# Nanobody mutations against a Streptomycetaceae HNH endonuclease

A tryptophan on one of the target's helices is the landmark of this site, with a leucine-bearing strand, lysine-containing loops and a helical arginine around it. The target is an HNH endonuclease from Streptomycetaceae, possibly a single domain of it, and the binder is a 112-residue nanobody. All structures and outcomes here were computed, not measured, with each mutation's effect inferred from how a predictive model rated the interface.

Target sequence: MKRPGNVLTAVLAAHGGRCACHGACGKTHTGDDERCNATHSAKNKPLLAAPQTPHASEVQNAAAPLAELRPWCWACWRDALAAERARVSEQRSQELADMQIDLFDIGTDTAA

Starting nanobody: EVQLVESGGGLVQAGGSLRLSCVASGITIRDNPLAWYRQPPGNERDWVATIALGLIDYADSVKGRFTVSRDNAKNTLYLQMNSLEPEDTATYYCWDFDSDIWGQGTLVTVSS

The predicted pose of the binder on its target:
């Protein structure tokens, strides 16, 4: 009775036809559990299968196992991914700045 | 401004093949989810295939016969249609998830 389906079909069967975003996109959602109300419509605005938590790396997102995938509307996924990429970029900048501070601290130990 | 222009439609005998093209401007197809839809004469628009987030999903009626591909350098999405049947007769559209823009369509007629 079970037929092979596409990945989205499997995700919708497992998790329902409602976008899984709880605000990672930066929007305030007024739906149940403060969750996006977008619902799957193959003819109008289909949902997409994407990881529950966006990765900044496209390779990691593409390699995510089926169990990690959730239904997303494109608007929420796009914005959540952008937010995660911004967070990673800021973290990298902070790490570089901290490395310069650590070098000055290490340098005083060395010079002393 | 986003524009999508389909081409490659025509008259073909049953069992034949056609390749449709969708040339995009105003978006980068590598970054955007896109879909193929078709509208048989006098009927509702049907989903054909989606390319998104590292995945390509097909409607059951075309799986194994149709193949989606893209050429990022030409910003062009393709639909290779093999083993065509009279039931595949339709105007074929590409659609951009982000802008919600449709192309003007290209007519495919499959004669028995």
């Amino acid at each position: 009775m079970k037929r092979p389906g596409n990945v989205l079909t499997a995700v919708l069967a497992a998790h329902g036809g409602r976008c899984a975003c709880h605000g990672a996109c930066g929007k305030t959602h007024t739906g149940d559990d403060e969750r996006c109300n977008a619902t799957h419509s193959a003819k109008n605005k289909p949902l997409l299968a994407a990881p529950q938590t966006p990765h900044a790396s496209e390779v990691q997102n593409a390699a995510a196992p089926l169990a990690e995938l959730r239904p997303w509307c494109w608007a929420c996924w796009r914005d959540a991914l952008a937010a995660e990429r911004a967070r990673v970029s800021e973290q990298r900048s902070q790490e570089l700045a901290d490395m310069q501070i650590d070098l000055f601290d290490i340098g005083t130990d060395t010079a002393a | 401004e986003v524009q999508l222009v389909e081409s490659g439609g025509g008259l073909v005998q049953a069992g034949g093949s056609l390749r449709l093209s969708c040339v995009a401007s105003g978006i980068t197809i590598r970054d955007n989810p896109l879909a193929w839809y078709r509208q048989p004469p006098g009927n509702e628009r049907d989903w054909v295939a989606t390319i998104a987030l590292g995945l390509i999903d097909y409607a059951d009626s075309v799986k194994g016969r149709f193949t989606v591909s893209r050429d990022n350098a030409k910003n062009t999405l393709y639909l290779q249609m093999n083993s065509l049947e009279p039931e595949d007769t339709a105007t074929y559209y590409c659609w951009d998830f982000d802008s919600d823009i449709w192309g003007q369509g290209t007519l495919v007629t499959v004669s028995s």

Numbering runs sequentially along each chain rather than by an antibody scheme. At the start, the binder's P33, F97 and D98 lay against that tryptophan, W74, while its A52 and L53 rested on the target's L48. Each step mutated the best design so far and was compared with it.

## Step 1: A52V/D98T

A52V/D98T came out far behind the starting design in the prediction and was dropped. In CDR2, A52 had touched the target's L48, while D98 in CDR3 had hydrogen-bonded to the target's W74 and formed a salt bridge with R78. Threonine lacks the charge for that bridge, and branched valine needs more room than alanine. The variant had no reliable pose, so neither explanation could be checked.

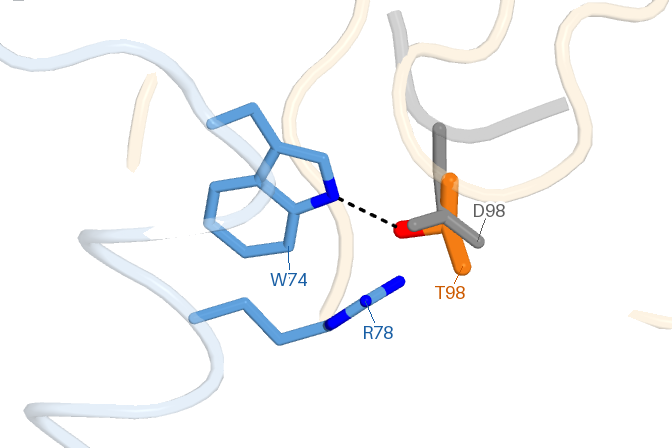
D98T beside the target's W74 and R78, with the old side chain gray, the new one orange and target residues blue. Only one of the repeated predictions is pictured each time, with dashes for its possible hydrogen bonds; the description keeps to bonds found in a majority of the models.

## Step 2: D57P/Y58H

The CDR2 pair D57P/Y58H was predicted to diminish binding sharply and was discarded. D57 had rested on the target's N6 and hydrogen-bonded to the backbone of V7, whereas the binder's Y58 only grazed N6. Proline has no polar side chain and constrains the backbone, either of which may have mattered, but no dependable placement emerged.

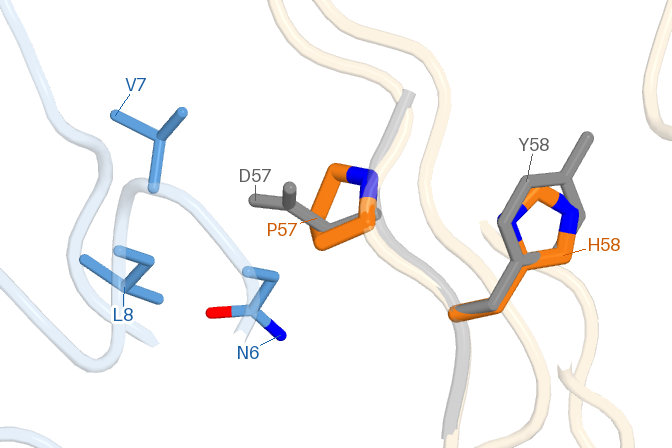
D57P/Y58H laid onto the earlier design's pose, with the target's N6, V7 and L8.

## Step 3: F97M/D98E

F97M/D98E came out about level with the starting design, which was retained. Methionine covered the same target residues as phenylalanine: P46, L48 and W74. Glutamate preserved the hydrogen bond to W74 and the bridge to R78, so both replacements apparently did the old jobs. The binder's D31 also came close to the like-charged E58 of the target.

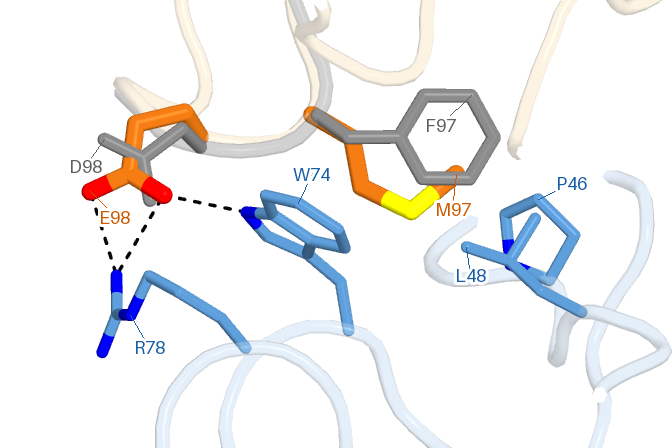
F97M/D98E with the target's P46, L48, W74 and R78.

## Step 4: P33L/F97P/D100E

P33L/F97P/D100E left predicted binding essentially unchanged and was not adopted. Leucine at CDR1 position 33 kept the target's W74 but lost L48, proline at 97 only brushed W74, and glutamate at 100 gave up the salt bridge to the target's K45. The nanobody shifted, bringing its framework W47 onto the target's L8 and P46, which may have offset those losses.

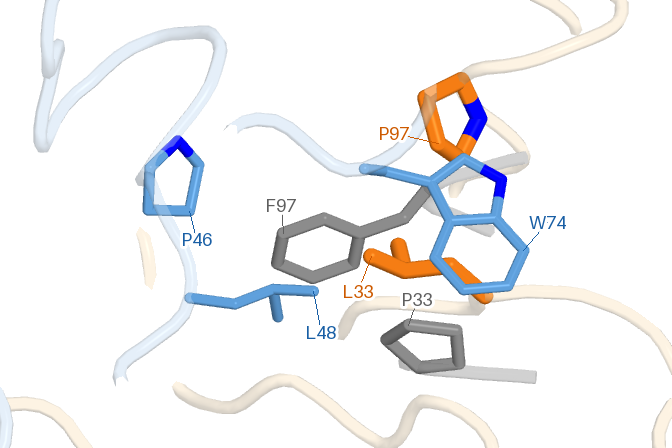
P33L and F97P with the target's P46, L48 and W74.

## Step 5: D31L/A52W

D31L/A52W was predicted to boost binding and became the best design so far. Where alanine had reached only the target's L48, tryptophan spanned L48, W74 and W77, a hydrophobic surface well suited to a broad ring. Position 31 in CDR1 stayed peripheral, but leucine removed a negative charge near the target's E58, which gained a salt bridge with the binder's R30. The added packing looked the likelier cause, though the mutations were not separated.

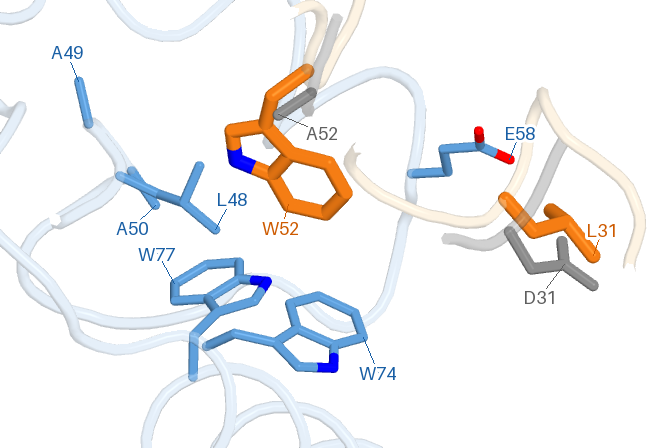
A52W and D31L with the target's L48, A49, A50, E58, W74 and W77.

## Step 6: D57H/F97Y

D57H/F97Y came out ahead in the prediction and was carried forward on top of D31L/A52W. Aspartate at 57 had hydrogen-bonded to the target's backbone at V7 and L8. Histidine instead lay against L8, L48 and A49 and bonded to the A49 backbone, combining a flat packing face with polar nitrogens. Tyrosine at 97 kept the target's W74, traded P46 and L48 for K45, and added a hydrogen bond to the A75 backbone.

The pose moved as well, setting the binder's W47 on the target's L8 and P46 and its T50 on W74. The gain may have reflected this whole rearrangement.

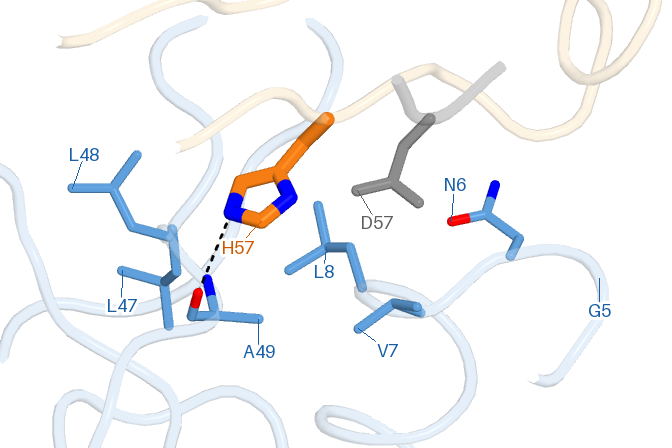
D57H with the target's G5 through L8 and L47 through A49.

## Step 7: L55I/D98Q

With L55I/D98Q the design fell far behind in the prediction, and both mutations were set aside. L55 in CDR2 had rested on the target's W77, but isoleucine lay on V7 in a shifted pose. Glutamine hydrogen-bonded to the target's W74 and R78 yet could not reproduce the D98 salt bridge. The binder's W47, T50 and W52 lost their respective contacts with L8, W74 and R78, suggesting that the previous seating had been disturbed.

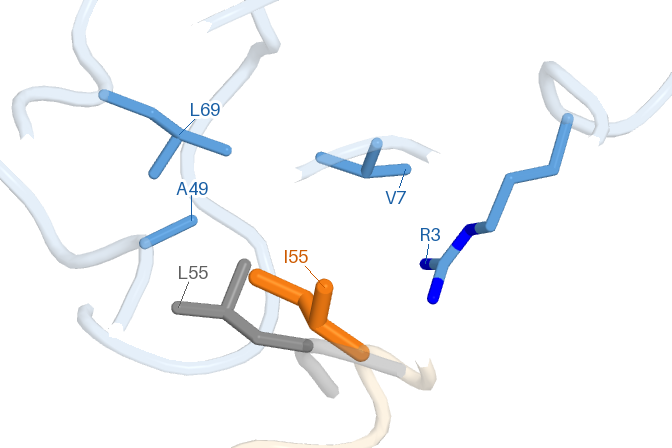
L55I, with the old binder laid onto the new pose, beside the target's R3, V7, A49 and L69.

## Step 8: A35V/L55Y

A35V/L55Y was predicted to diminish binding greatly and went no further. The binder's A35 had skimmed the target's W74, and valine made no consistent contact. Tyrosine at 55 left the target's W77 for A62 and L69, hydrogen-bonding to the N61 backbone. The nanobody shifted, separating T50 from W74 and W52 from R78, and the new contacts apparently did not compensate.

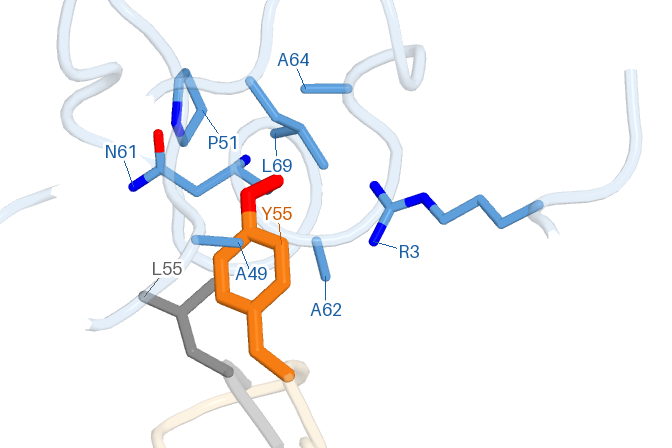
L55Y with the target's R3, A49, P51, N61, A62, A64 and L69.

## Step 9: R30M/L55F/A59V

The triple mutant R30M/L55F/A59V also came out far behind in the prediction and was rejected. Methionine forfeited R30's salt bridge to the target's E58, and valine lost the faint touch of the binder's A59 on N6. Phenylalanine at 55 moved from W77 to the target's R3 as the pose changed. Isoleucine, tyrosine and phenylalanine had now all left W77, hinting that leucine's shape mattered beyond its hydrophobicity, although each came with other mutations.

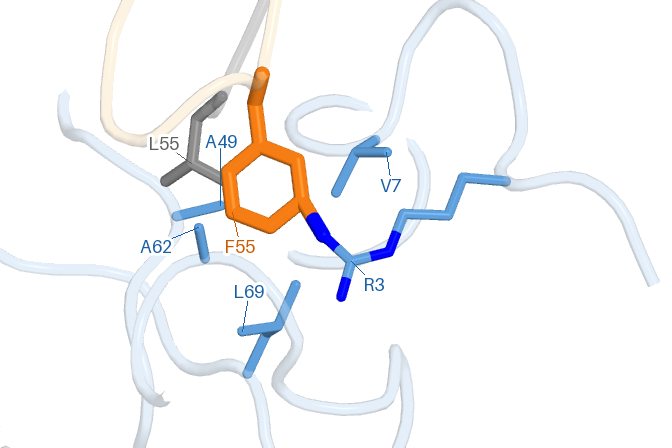
L55F, with the old binder laid onto the new pose, beside the target's R3, V7, A49, A62 and L69.

## Step 10: T50S/W52R/H57S

T50S/W52R/H57S was predicted to diminish binding severely, leaving the step 6 design in place. These CDR2 positions had together covered the target's L8, L48, A49, W74, W77 and R78. The serines offered less packing surface, and arginine put a positive charge where tryptophan had touched hydrophobic residues and R78. Any of these could have hurt, and the model found no convincing pose.

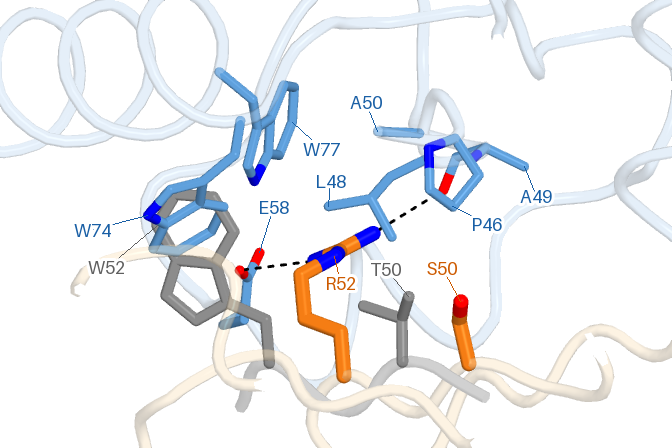
W52R and T50S with the target's P46, L48, A49, A50, E58, W74 and W77.

## Step 11: L53G/G54R/Y97D

L53G/G54R/Y97D came out ahead in the prediction and became the best design so far. Aspartate at 97 gave up tyrosine's bond to the target's A75 backbone, but stayed against W74 and formed salt bridges with both K45 and R78, a natural role for an acid between basic side chains.

In CDR2, glycine at 53 largely withdrew from the target's E58, while arginine at 54 packed on E58 and V59 where glycine had hardly reached. Its charge suited E58, though no salt bridge appeared, and the binder's R70 lost its own bridge to that residue. Credit belonged to the combination.

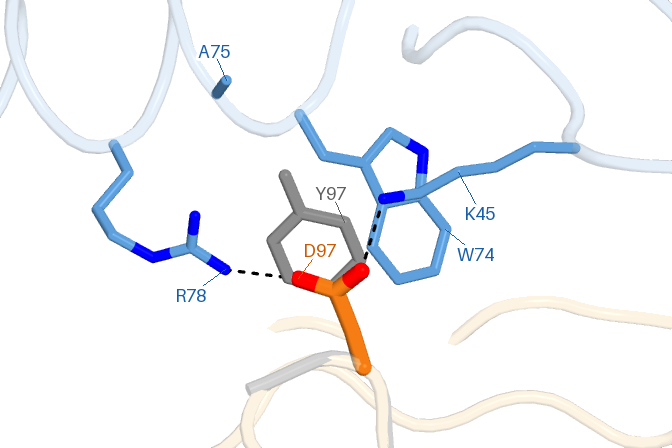
Y97D with the target's K45, W74, A75 and R78.

## Step 12: P33M/R54S/D97Y

P33M/R54S/D97Y was predicted to diminish binding and was not kept. Restoring tyrosine at 97 replaced the bridges to the target's K45 and R78 with packing on W74 and R78. Serine at 54 still touched the target's E58 but no longer V59. Methionine at 33 added the target's L48, while the binder's W52 lost W74. The result was consistent with D97, R54 or both having helped in step 11.

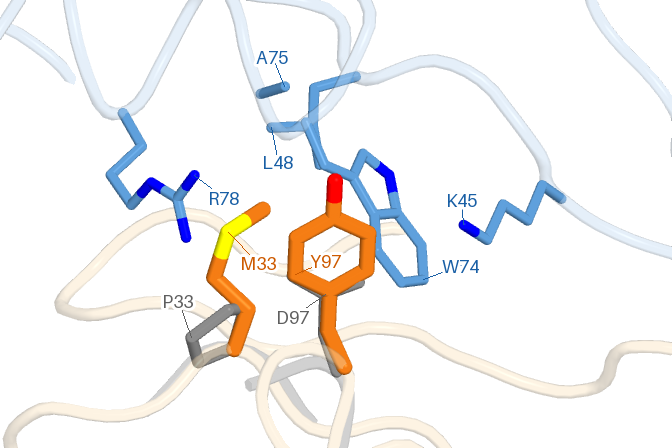
D97Y and P33M with the target's K45, L48, W74, A75 and R78.

## Step 13: W52A/G53L

W52A/G53L, a return to the starting residues, came out behind in the prediction and was dropped. Alanine held only the target's L48, surrendering W74, W77 and R78, while leucine regained packing on E58. Since leucine at 53 had been present in earlier leading designs, the missing tryptophan was the more plausible cause, in agreement with step 5.

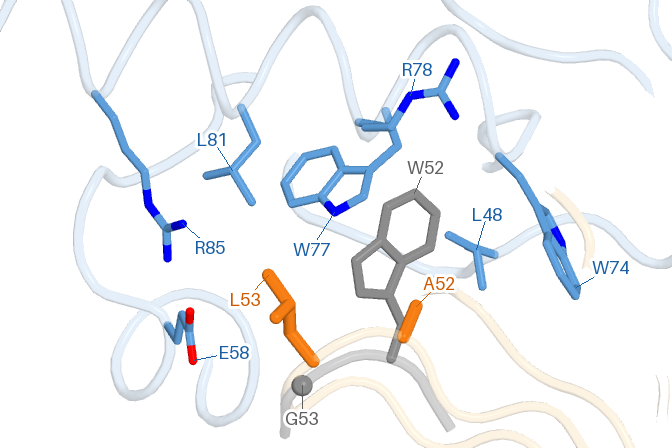
W52A/G53L with the target's L48, E58, W74, W77, R78, L81 and R85.

## Step 14: T50M/L55E

A steep drop in predicted binding followed T50M/L55E, so the step 11 design stood. The binder's T50 had sat against the target's W74, and L55 against W77. Methionine may have crowded the first contact, and glutamate would be a poor partner for an aromatic face at the second. With no trustworthy pose, both readings remained conjecture.

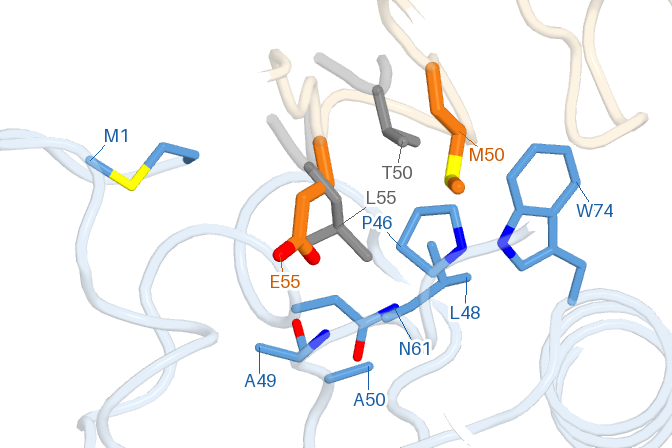
L55E and T50M with the target's M1, P46, L48, A49, A50, N61 and W74.

## Step 15: P33V/H57Q

P33V/H57Q came out behind in the prediction and was not retained. Valine touched the target's W74 as proline had. Glutamine kept histidine's contacts with the target's L8, L48 and A49, including the backbone hydrogen bond, and added a bond to the L47 backbone. Elsewhere the binder's W95 lost K45, while its W47 gained a backbone bond with K43. These contacts did not clearly explain the decline.

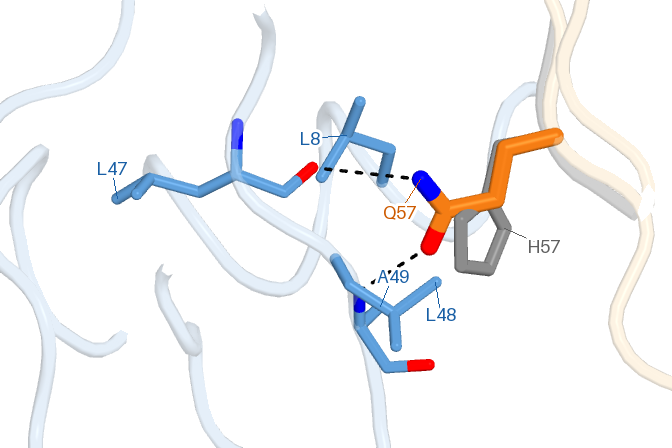
H57Q with the target's L8, L47, L48 and A49.

## Step 16: T50F/H57W

T50F/H57W was predicted to diminish binding heavily and was discarded. Larger aromatics replaced both the threonine against the target's W74 and the histidine against L8, L48 and A49. Crowding was a reasonable guess, but the variant could not be placed with confidence.

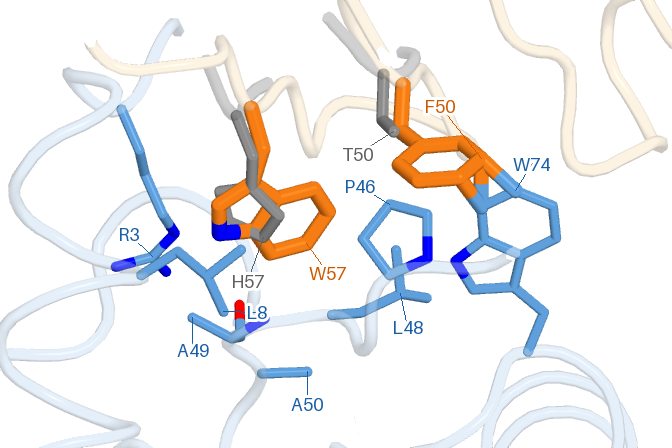
H57W and T50F with the target's R3, L8, P46, L48, A49, A50 and W74.

## The final design

The step 11 design was the best overall, carrying D31L/A52W/L53G/G54R/D57H/F97D. It came out far ahead of the start in the prediction, although its modelled interface was only moderately confident.

Final nanobody: EVQLVESGGGLVQAGGSLRLSCVASGITIRLNPLAWYRQPPGNERDWVATIWGRLIHYADSVKGRFTVSRDNAKNTLYLQMNSLEPEDTATYYCWDDDSDIWGQGTLVTVSS

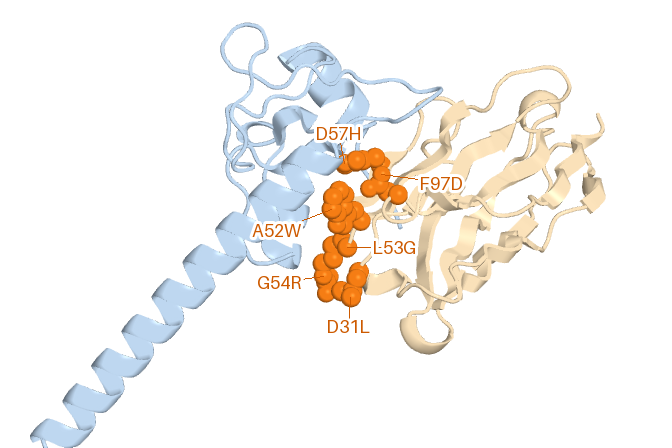
The final complex, with the target pale blue, the binder pale orange and side chains that differ from the start as orange spheres.

## What this target wants from a binder

The predictions favored covering the target's L48, W74 and W77 with a broad aromatic at binder position 52, supported by P33, T50 and W95 on W74 and by L55 on W77. Beside that patch, they favored acids at binder positions 97 and 98 facing the target's K45 and R78. Histidine at 57 suited the target's L8 and the strand at L48 and A49, and arginine at 54 reached its E58 and V59. The nanobody framework contributed too, with W47 on the target's L8, A42 and P46, Y37 at N44, and D60 at N6 and T9.

The predictions disfavored replacing T50 or L55, removing the ring at 52, exchanging H57, or neutralizing position 98, where glutamate had been tolerated in the starting design. Every mutation was tested alongside others, so these preferences were inferred from combinations and remain to be tested individually.